Q: The target is a DUF4403 family protein from Deinococcus, possibly a single domain of it: MTPDLHPAASLTLPLRLPYSELSRLGTAWAAEQVFTLPLPTAPTLRVTNILLRAAGPRLSAAVSVQSNGLLGLKATFDLSGTPVLDRAGQVLTLEDVALNTRKDGLSGRLLSLLADARVTAYLARLARVDLGPRMAELRAQAQDRLPLTPVDGIEVAGTVTRLAVTGLEVTPDALLLTAVAGGDLRVTLKADGVLPPAQPVTVKPR

The starting design is a 77-residue minibinder: SLNSALAFVFFYLFIGPDEDKPDVSVDGYSITIEQKGDNVIFIFENDKKRIRRTLKKKDVYEKLLELLKDAFEELDS

Backbone model:
Amino acid sequence: MTPDLHPAASLTLPLRLPYSELSRLGTAWAAEQVFTLPLPTAPTLRVTNILLRAAGPRLSAAVSVQSNGLLGLKATFDLSGTPVLDRAGQVLTLEDVALNTRKDGLSGRLLSLLADARVTAYLARLARVDLGPRMAELRAQAQDRLPLTPVDGIEVAGTVTRLAVTGLEVTPDALLLTAVAGGDLRVTLKADGVLPPAQPVTVKPR
Amino acid sequence: SLNSALAFVFFYLFIGPDEDKPDVSVDGYSITIEQKGDNVIFIFENDKKRIRRTLKKKDVYEKLLELLKDAFEELDS
């Protein structure tokens, strides 16, 4: 068996995800949800805001919640953890998750609920992002751009066989991901073999 | 191969964002691409050598093939 049936070339792209954008997206996603805590009475919470930041190598989220119970109680807590990439599974998770409540202004009833270890474990499981479907969609979009003709006389064609996240770094203002695109891409030149003069390319990201 | 490297560089320049520093990896060579103003900087590297070349953006499609040929030859010398 030959060990080399995969593409010989790859393109590595950094992806910068500012915490301001991740906070906006996370808040929008969470606002569409009702969270049922794994406790005897199955209390429910709504998330009203998420603010992400770096805390050294860890991520910290200030999460604002409101009870769906009779009193509509409100609280804000900090959820922190070390982001970890499962490269094979294409999943981002948090390890060593900690929940810390803020003292002043916090409802005592919500504080008691949030202090339960079952709640921390539940929230840790929710802090999981499956990247696989998104990478598959981006791979398909890249494939749909082929063949392309950057200038007359040059065609780029072939397949984009793989797109995956391979690296992760926490920085002060953004989460940096590294993506790798692999494929079997080839250039074909016209029969006369003469490259045209450099020209402005009108085929920009759509 | 040289053809594959050329294909991936053209693909990036056509579709990719201007401000990233992508890396094209081909057969033990690495090509880092950096766009600065009207210039595109290429850094070619193998396990022994690192060389740097700059083209004007307007010249890239005309001159990239010859640049790659010359760079790979120099890296192998």

Where does it sit?

A: Its first helix lies against a largely hydrophobic surface that includes target L11, L148, L185 and V187, while its first strand pairs with the backbone of target S10 and T12. All structures and binding effects here are computed estimates, untested by experiment. Each trial is compared with the working design, the best so far.

Q: The first trial is L65F, in the binder's second helix, where leucine grazes target L189. Would it be preferred over the start?

A: Yes, it is predicted to bind better and becomes the working design. The phenylalanine has no lasting contact with the target, so contacts do not explain the gain.

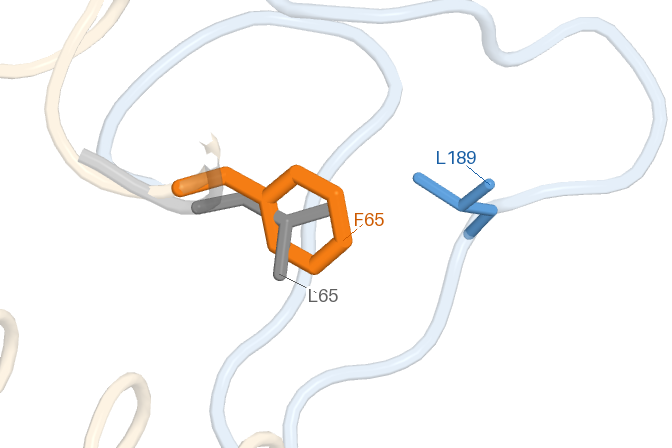
Binder L65F beside target L189, with the old side chain gray, the new one orange and the target blue. Each close-up shows one of several predicted models, with close polar atoms joined by dashes; the text goes by what most predictions agree on, which may be fewer bonds.

Q: Binder S25, in the first strand, forms a backbone hydrogen bond with target S10. Does S25R improve binding?

A: No, predicted binding declines, so serine stays. The hydrogen bond survives, but the binder shifts. A long, charged side chain may be awkward beside the paired strands.

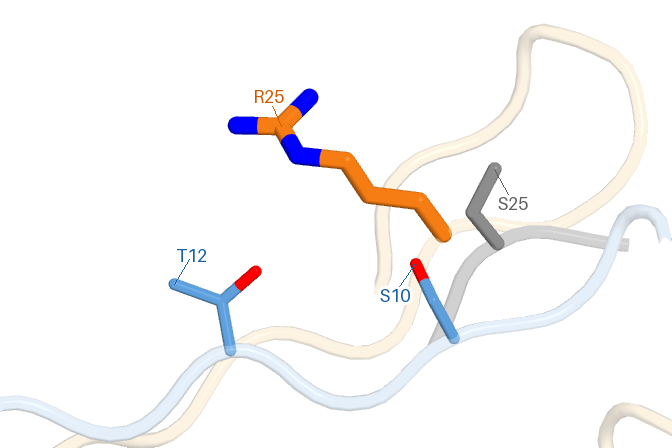
Binder S25R with target S10 and T12.

Q: Binder F14, in the first helix, rests against target L148 and P150, and E62, in the second, meets target A198. Is binding enhanced by F14V with E62R?

A: Yes, enhanced in the prediction, and both are carried forward. V14 keeps the same partners, while R62 has no consistent one. A smaller hydrophobic residue seems sufficient at 14, though neither replacement can be credited alone.

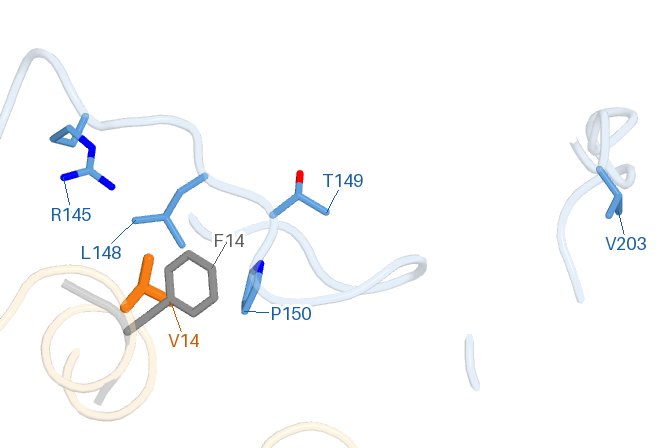
Binder F14V with target R145, L148 and P150.

Q: G28 lies in a binder loop, without regular target contact. Give me a call on G28L: keep, cut, or indifferent?

A: Cut; predicted binding worsens greatly, and the binder cannot be placed reliably. Glycine allows backbone angles and tight spaces that leucine does not, and this loop may need either.

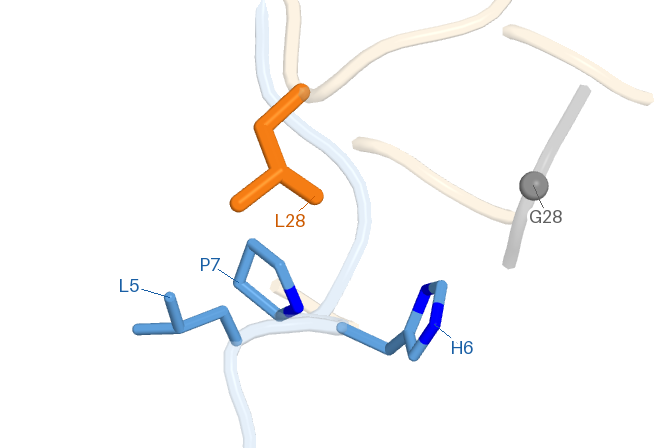
Binder G28L laid onto the earlier design's pose, near target L5, H6 and P7.

Q: I15, in the binder's first helix, leans on target R145. Would I15G be preferred over the working design?

A: No, the working design is expected to bind far better, and the variant's placement is uncertain. Glycine removes the side chain that meets the arginine and probably destabilizes the helix too.

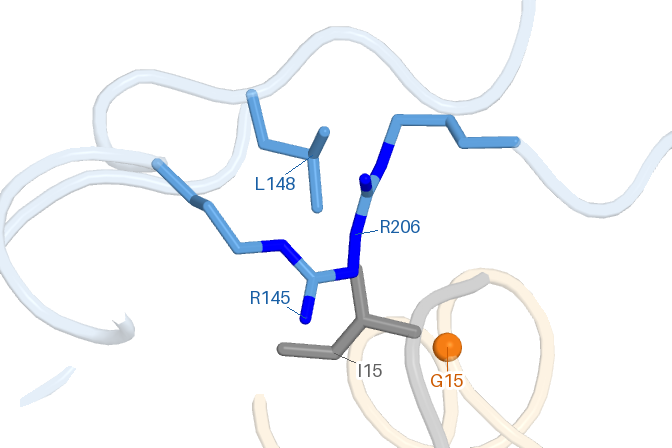
Binder I15G with target R145, L148 and R206.

Q: Binder loop residue E19 has no stable partner on the target. Does E19I improve binding?

A: Yes, modeled binding improves, and E19I joins the working design. Isoleucine reaches target L13, P14 and L15, while binder D20 loses its contact with P14. A nonpolar side chain likely covers this greasy stretch better than a carboxylate, which prefers water.

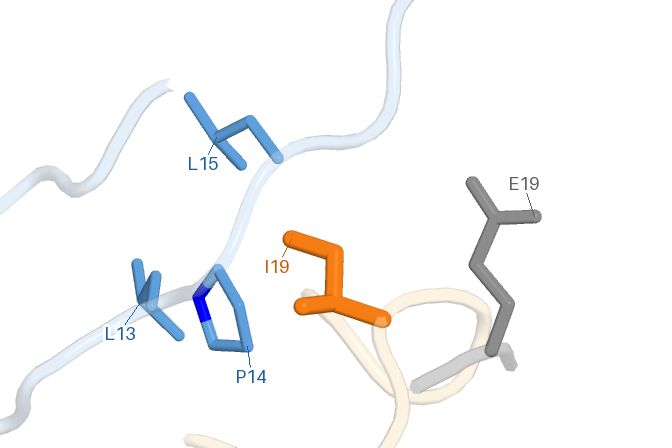
Binder E19I with target L13, P14 and L15.

Q: Binder F10, in the first helix, contacts target P150, I154, V156 and V187. Is binding enhanced by F10Y?

A: No, the prediction is essentially unaltered, and F10 stays. Tyrosine loses V187 but holds the others, suggesting that the shared ring does the work and the hydroxyl adds little.

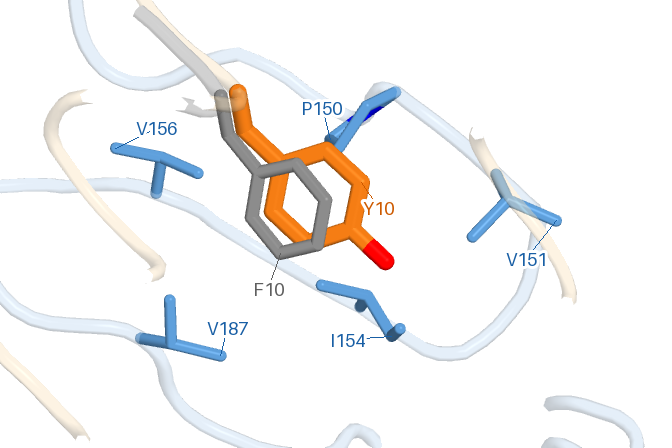
Binder F10Y with target P150, I154, V156 and V187.

Q: Its neighbor F11 nestles among target A142, L146, L148 and L185. What is the call on F11D?

A: Cut; computed binding is far worse, with no dependable arrangement of the complex. Aspartate would exchange a large ring for a charge in a hydrophobic hollow, where shedding water is probably too costly.

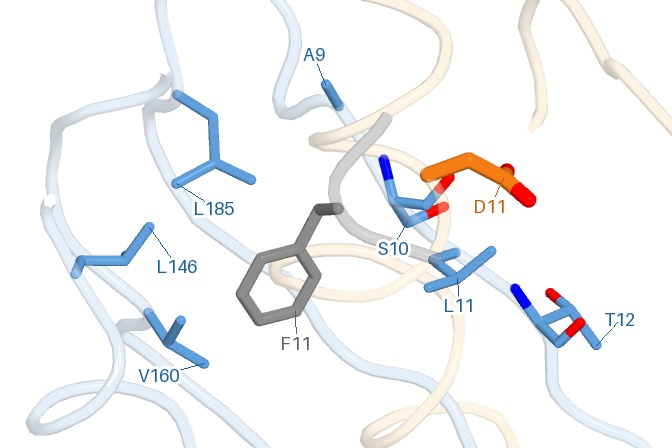
Binder F11D laid onto the earlier design's pose, with target L11, L146, V160 and L185.

Q: Back at binder I15, against target R145, would I15M be preferred?

A: No; neither is predicted to bind better, so isoleucine remains. Methionine touches target A142 and L148 as well as R145, and binder F11 gains target L11. Alongside the glycine result, this suggests that the position needs a substantial nonpolar side chain, with some freedom of shape.

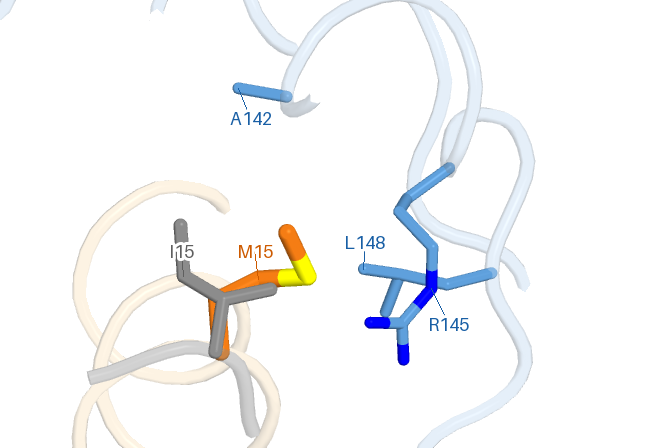
Binder I15M with target A142, R145 and L148.

Q: A7, in the binder's first helix, lies against target L185 and R186. Does A7W improve on the working design?

A: No, predicted binding declines, and alanine is retained. Tryptophan contacts target L11, L146, V156, L185 and V187, but with the binder docked differently. Alanine likely permits a close approach that the bulky ring prevents.

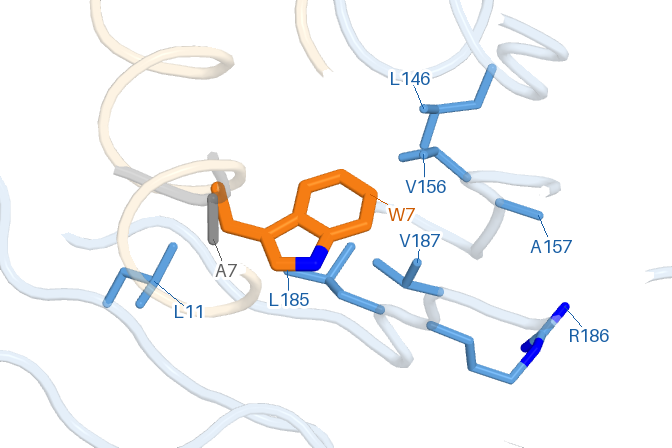
Binder A7W, with the old binder laid onto the new pose, near target L11, L146, V156, L185 and V187.

Q: Binder Y61, in the second helix, covers target P150 and V151. Is binding enhanced by Y61K?

A: No, it is essentially unaltered in the model, so Y61 stays. Lysine instead forms a hydrogen bond to the backbone of target P150, which may offset the lost ring packing.

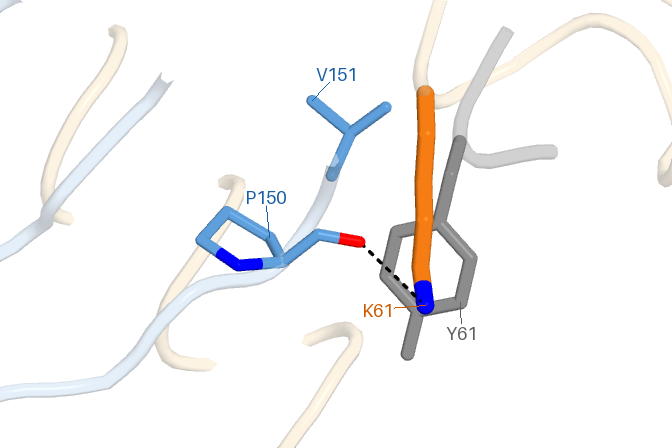
Binder Y61K with target P150 and V151.

Q: Binder loop residue G16 has no persistent contact, and D23, in the first strand, pairs with the backbone of target T12. G16F with D23I: keep, cut, or indifferent?

A: Keep both; predicted binding improves. F16 meets target L13, and I23 preserves the backbone bond. Binder F11 gains target L11 and V160 while losing L148. Added hydrophobic cover could help, as could isoleucine's preference for strands, but this trial cannot separate them.

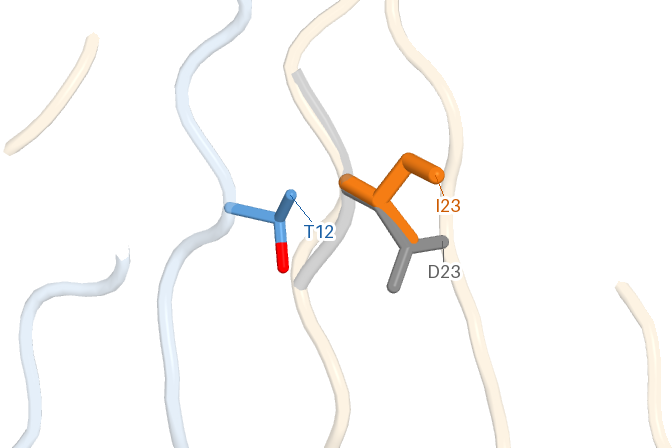
Binder D23I with target T12.

Q: Binder S25 still pairs with target S10. Would S25L be preferred over the working design?

A: No; neither has the predicted advantage, and serine stays. Leucine makes the same backbone bond. Since it is tolerated, arginine's trouble probably comes from charge or reach more than from simply being larger than serine.

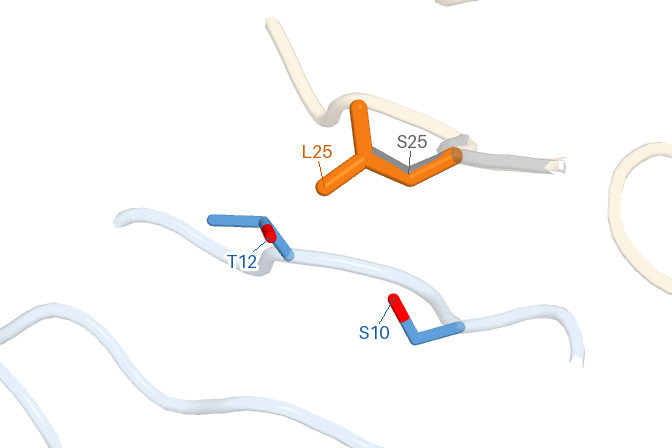
Binder S25L with target S10 and T12.

Q: Binder F16 now touches target L13 from its loop. Does F16W improve binding?

A: No, computed binding is on a par, so F16 remains. Tryptophan keeps L13 and extends to target L11, A142, L163 and A181. The wider footprint brings no evident benefit, and the contacts do not say why.

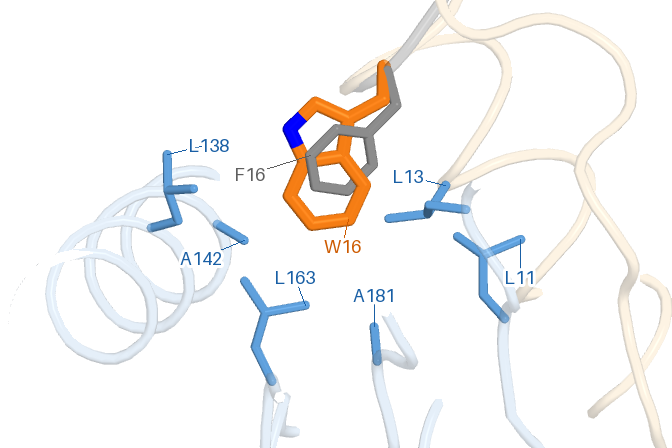
Binder F16W with target L11, L13, A142, L163 and A181.

Q: Binder F11 now sits among target L11, A142, L146, V160 and L185, while K21, in the binder's first strand, brushes target P14. Is binding enhanced by F11M with K21V?

A: No, it is predicted to be essentially unaltered, and neither is adopted. M11 retains target L11 and L185, and V21 still skims P14. Binder I15 and F16 gain target A142, while I19 loses target L15. Unlike aspartate, methionine keeps the region nonpolar, and its neighbors may compensate for the missing ring.

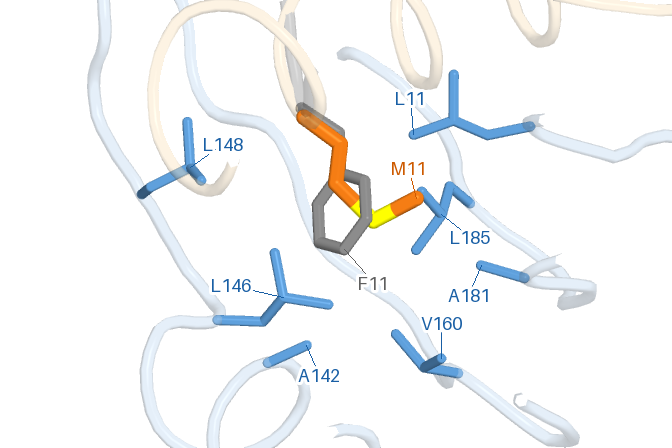
Binder F11M with target L11, A142, L146, V160 and L185.

Q: In the binder's helices, V14 contacts target L148 and P150, while F65 has no regular partner. What is the call on V14I with F65L?

A: Indifferent; modeled binding is flat, and the working design stands. I14 has the same partners, and L65 lightly touches target L195. Undoing the favorable L65F shows no net cost here: either V14I offsets it or F65 matters less in this background.

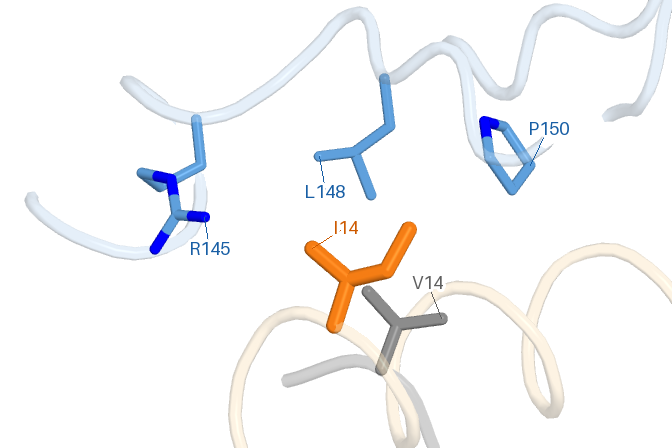
Binder V14I with target R145, L148 and P150.

Q: L6, in the binder's first helix, rests on target V187. Would L6K be preferred?

A: No; neither is expected to bind better, so leucine stays. Lysine only grazes V187. Binder S4 gains a hydrogen bond to the backbone of target L185, binder A7 picks up target V187 as N3 stops packing against it, and binder F8 trades target S10 for G182. These adjustments may balance out.

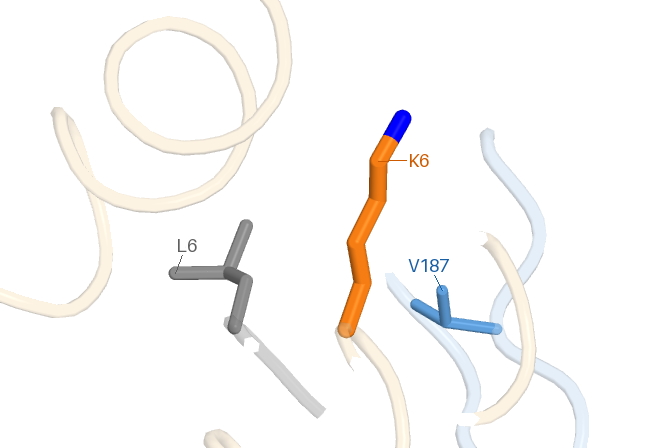
Binder L6K with target V187.

Q: In the binder's first strand, K21 has a glancing contact with target P14, as V24 does with target S10 and L11. Does K21W with V24H improve binding?

A: No, predicted binding declines sharply, and both are dropped. W21 remains marginal at P14, while H24 forms a hydrogen bond to the backbone of target S10. Losing a nonpolar, strand-favoring valine may disturb the pairing, but tryptophan could also be responsible.

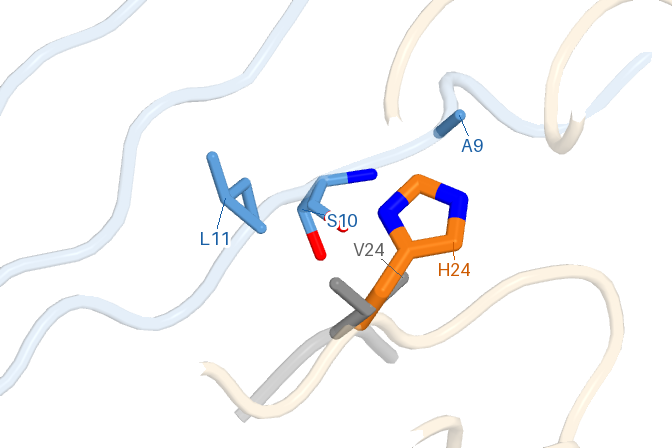
Binder V24H with target A9, S10 and L11.

Q: Which design ranks best overall?

A: The one carrying F14V, G16F, E19I, D23I, E62R and L65F. It is predicted to bind far better than the start, with a confidently modeled interface: SLNSALAFVFFYLVIFPDIDKPIVSVDGYSITIEQKGDNVIFIFENDKKRIRRTLKKKDVYRKLFELLKDAFEELDS

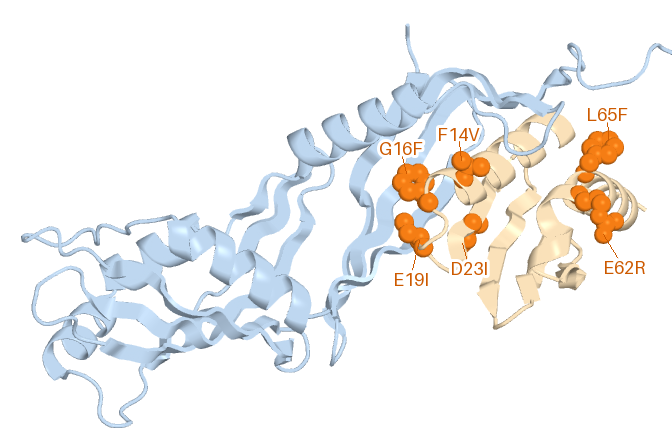
The whole final complex, with the target pale blue, the binder pale orange and side chains that differ from the start as orange spheres.

Q: What does this target want from a binder?

A: The predictions favor a hydrophobic helix face beside a paired strand. Binder F8 and F11 cover the area around target L11 and L185, while F10, V14, I15 and Y61 line the region of target L148, P150 and V156. Binder N3 adds a hydrogen bond to the backbone of target V187.

On that helix, the favored pattern is a small residue at 7, an aromatic at 10, and sizable nonpolar side chains at 11 and 15, with valine sufficient at 14. In the following loop, isoleucine at 19 extends the cover over target L13 through L15, and F16 is favored together with I23. Binder positions 23 and 25 hold target T12 and S10 through their backbones, while 6 and 61 each tolerate lysine.

The predictions argue against aspartate at 11, glycine at 15, tryptophan at 7, arginine at 25, leucine in place of G28, and K21W combined with V24H.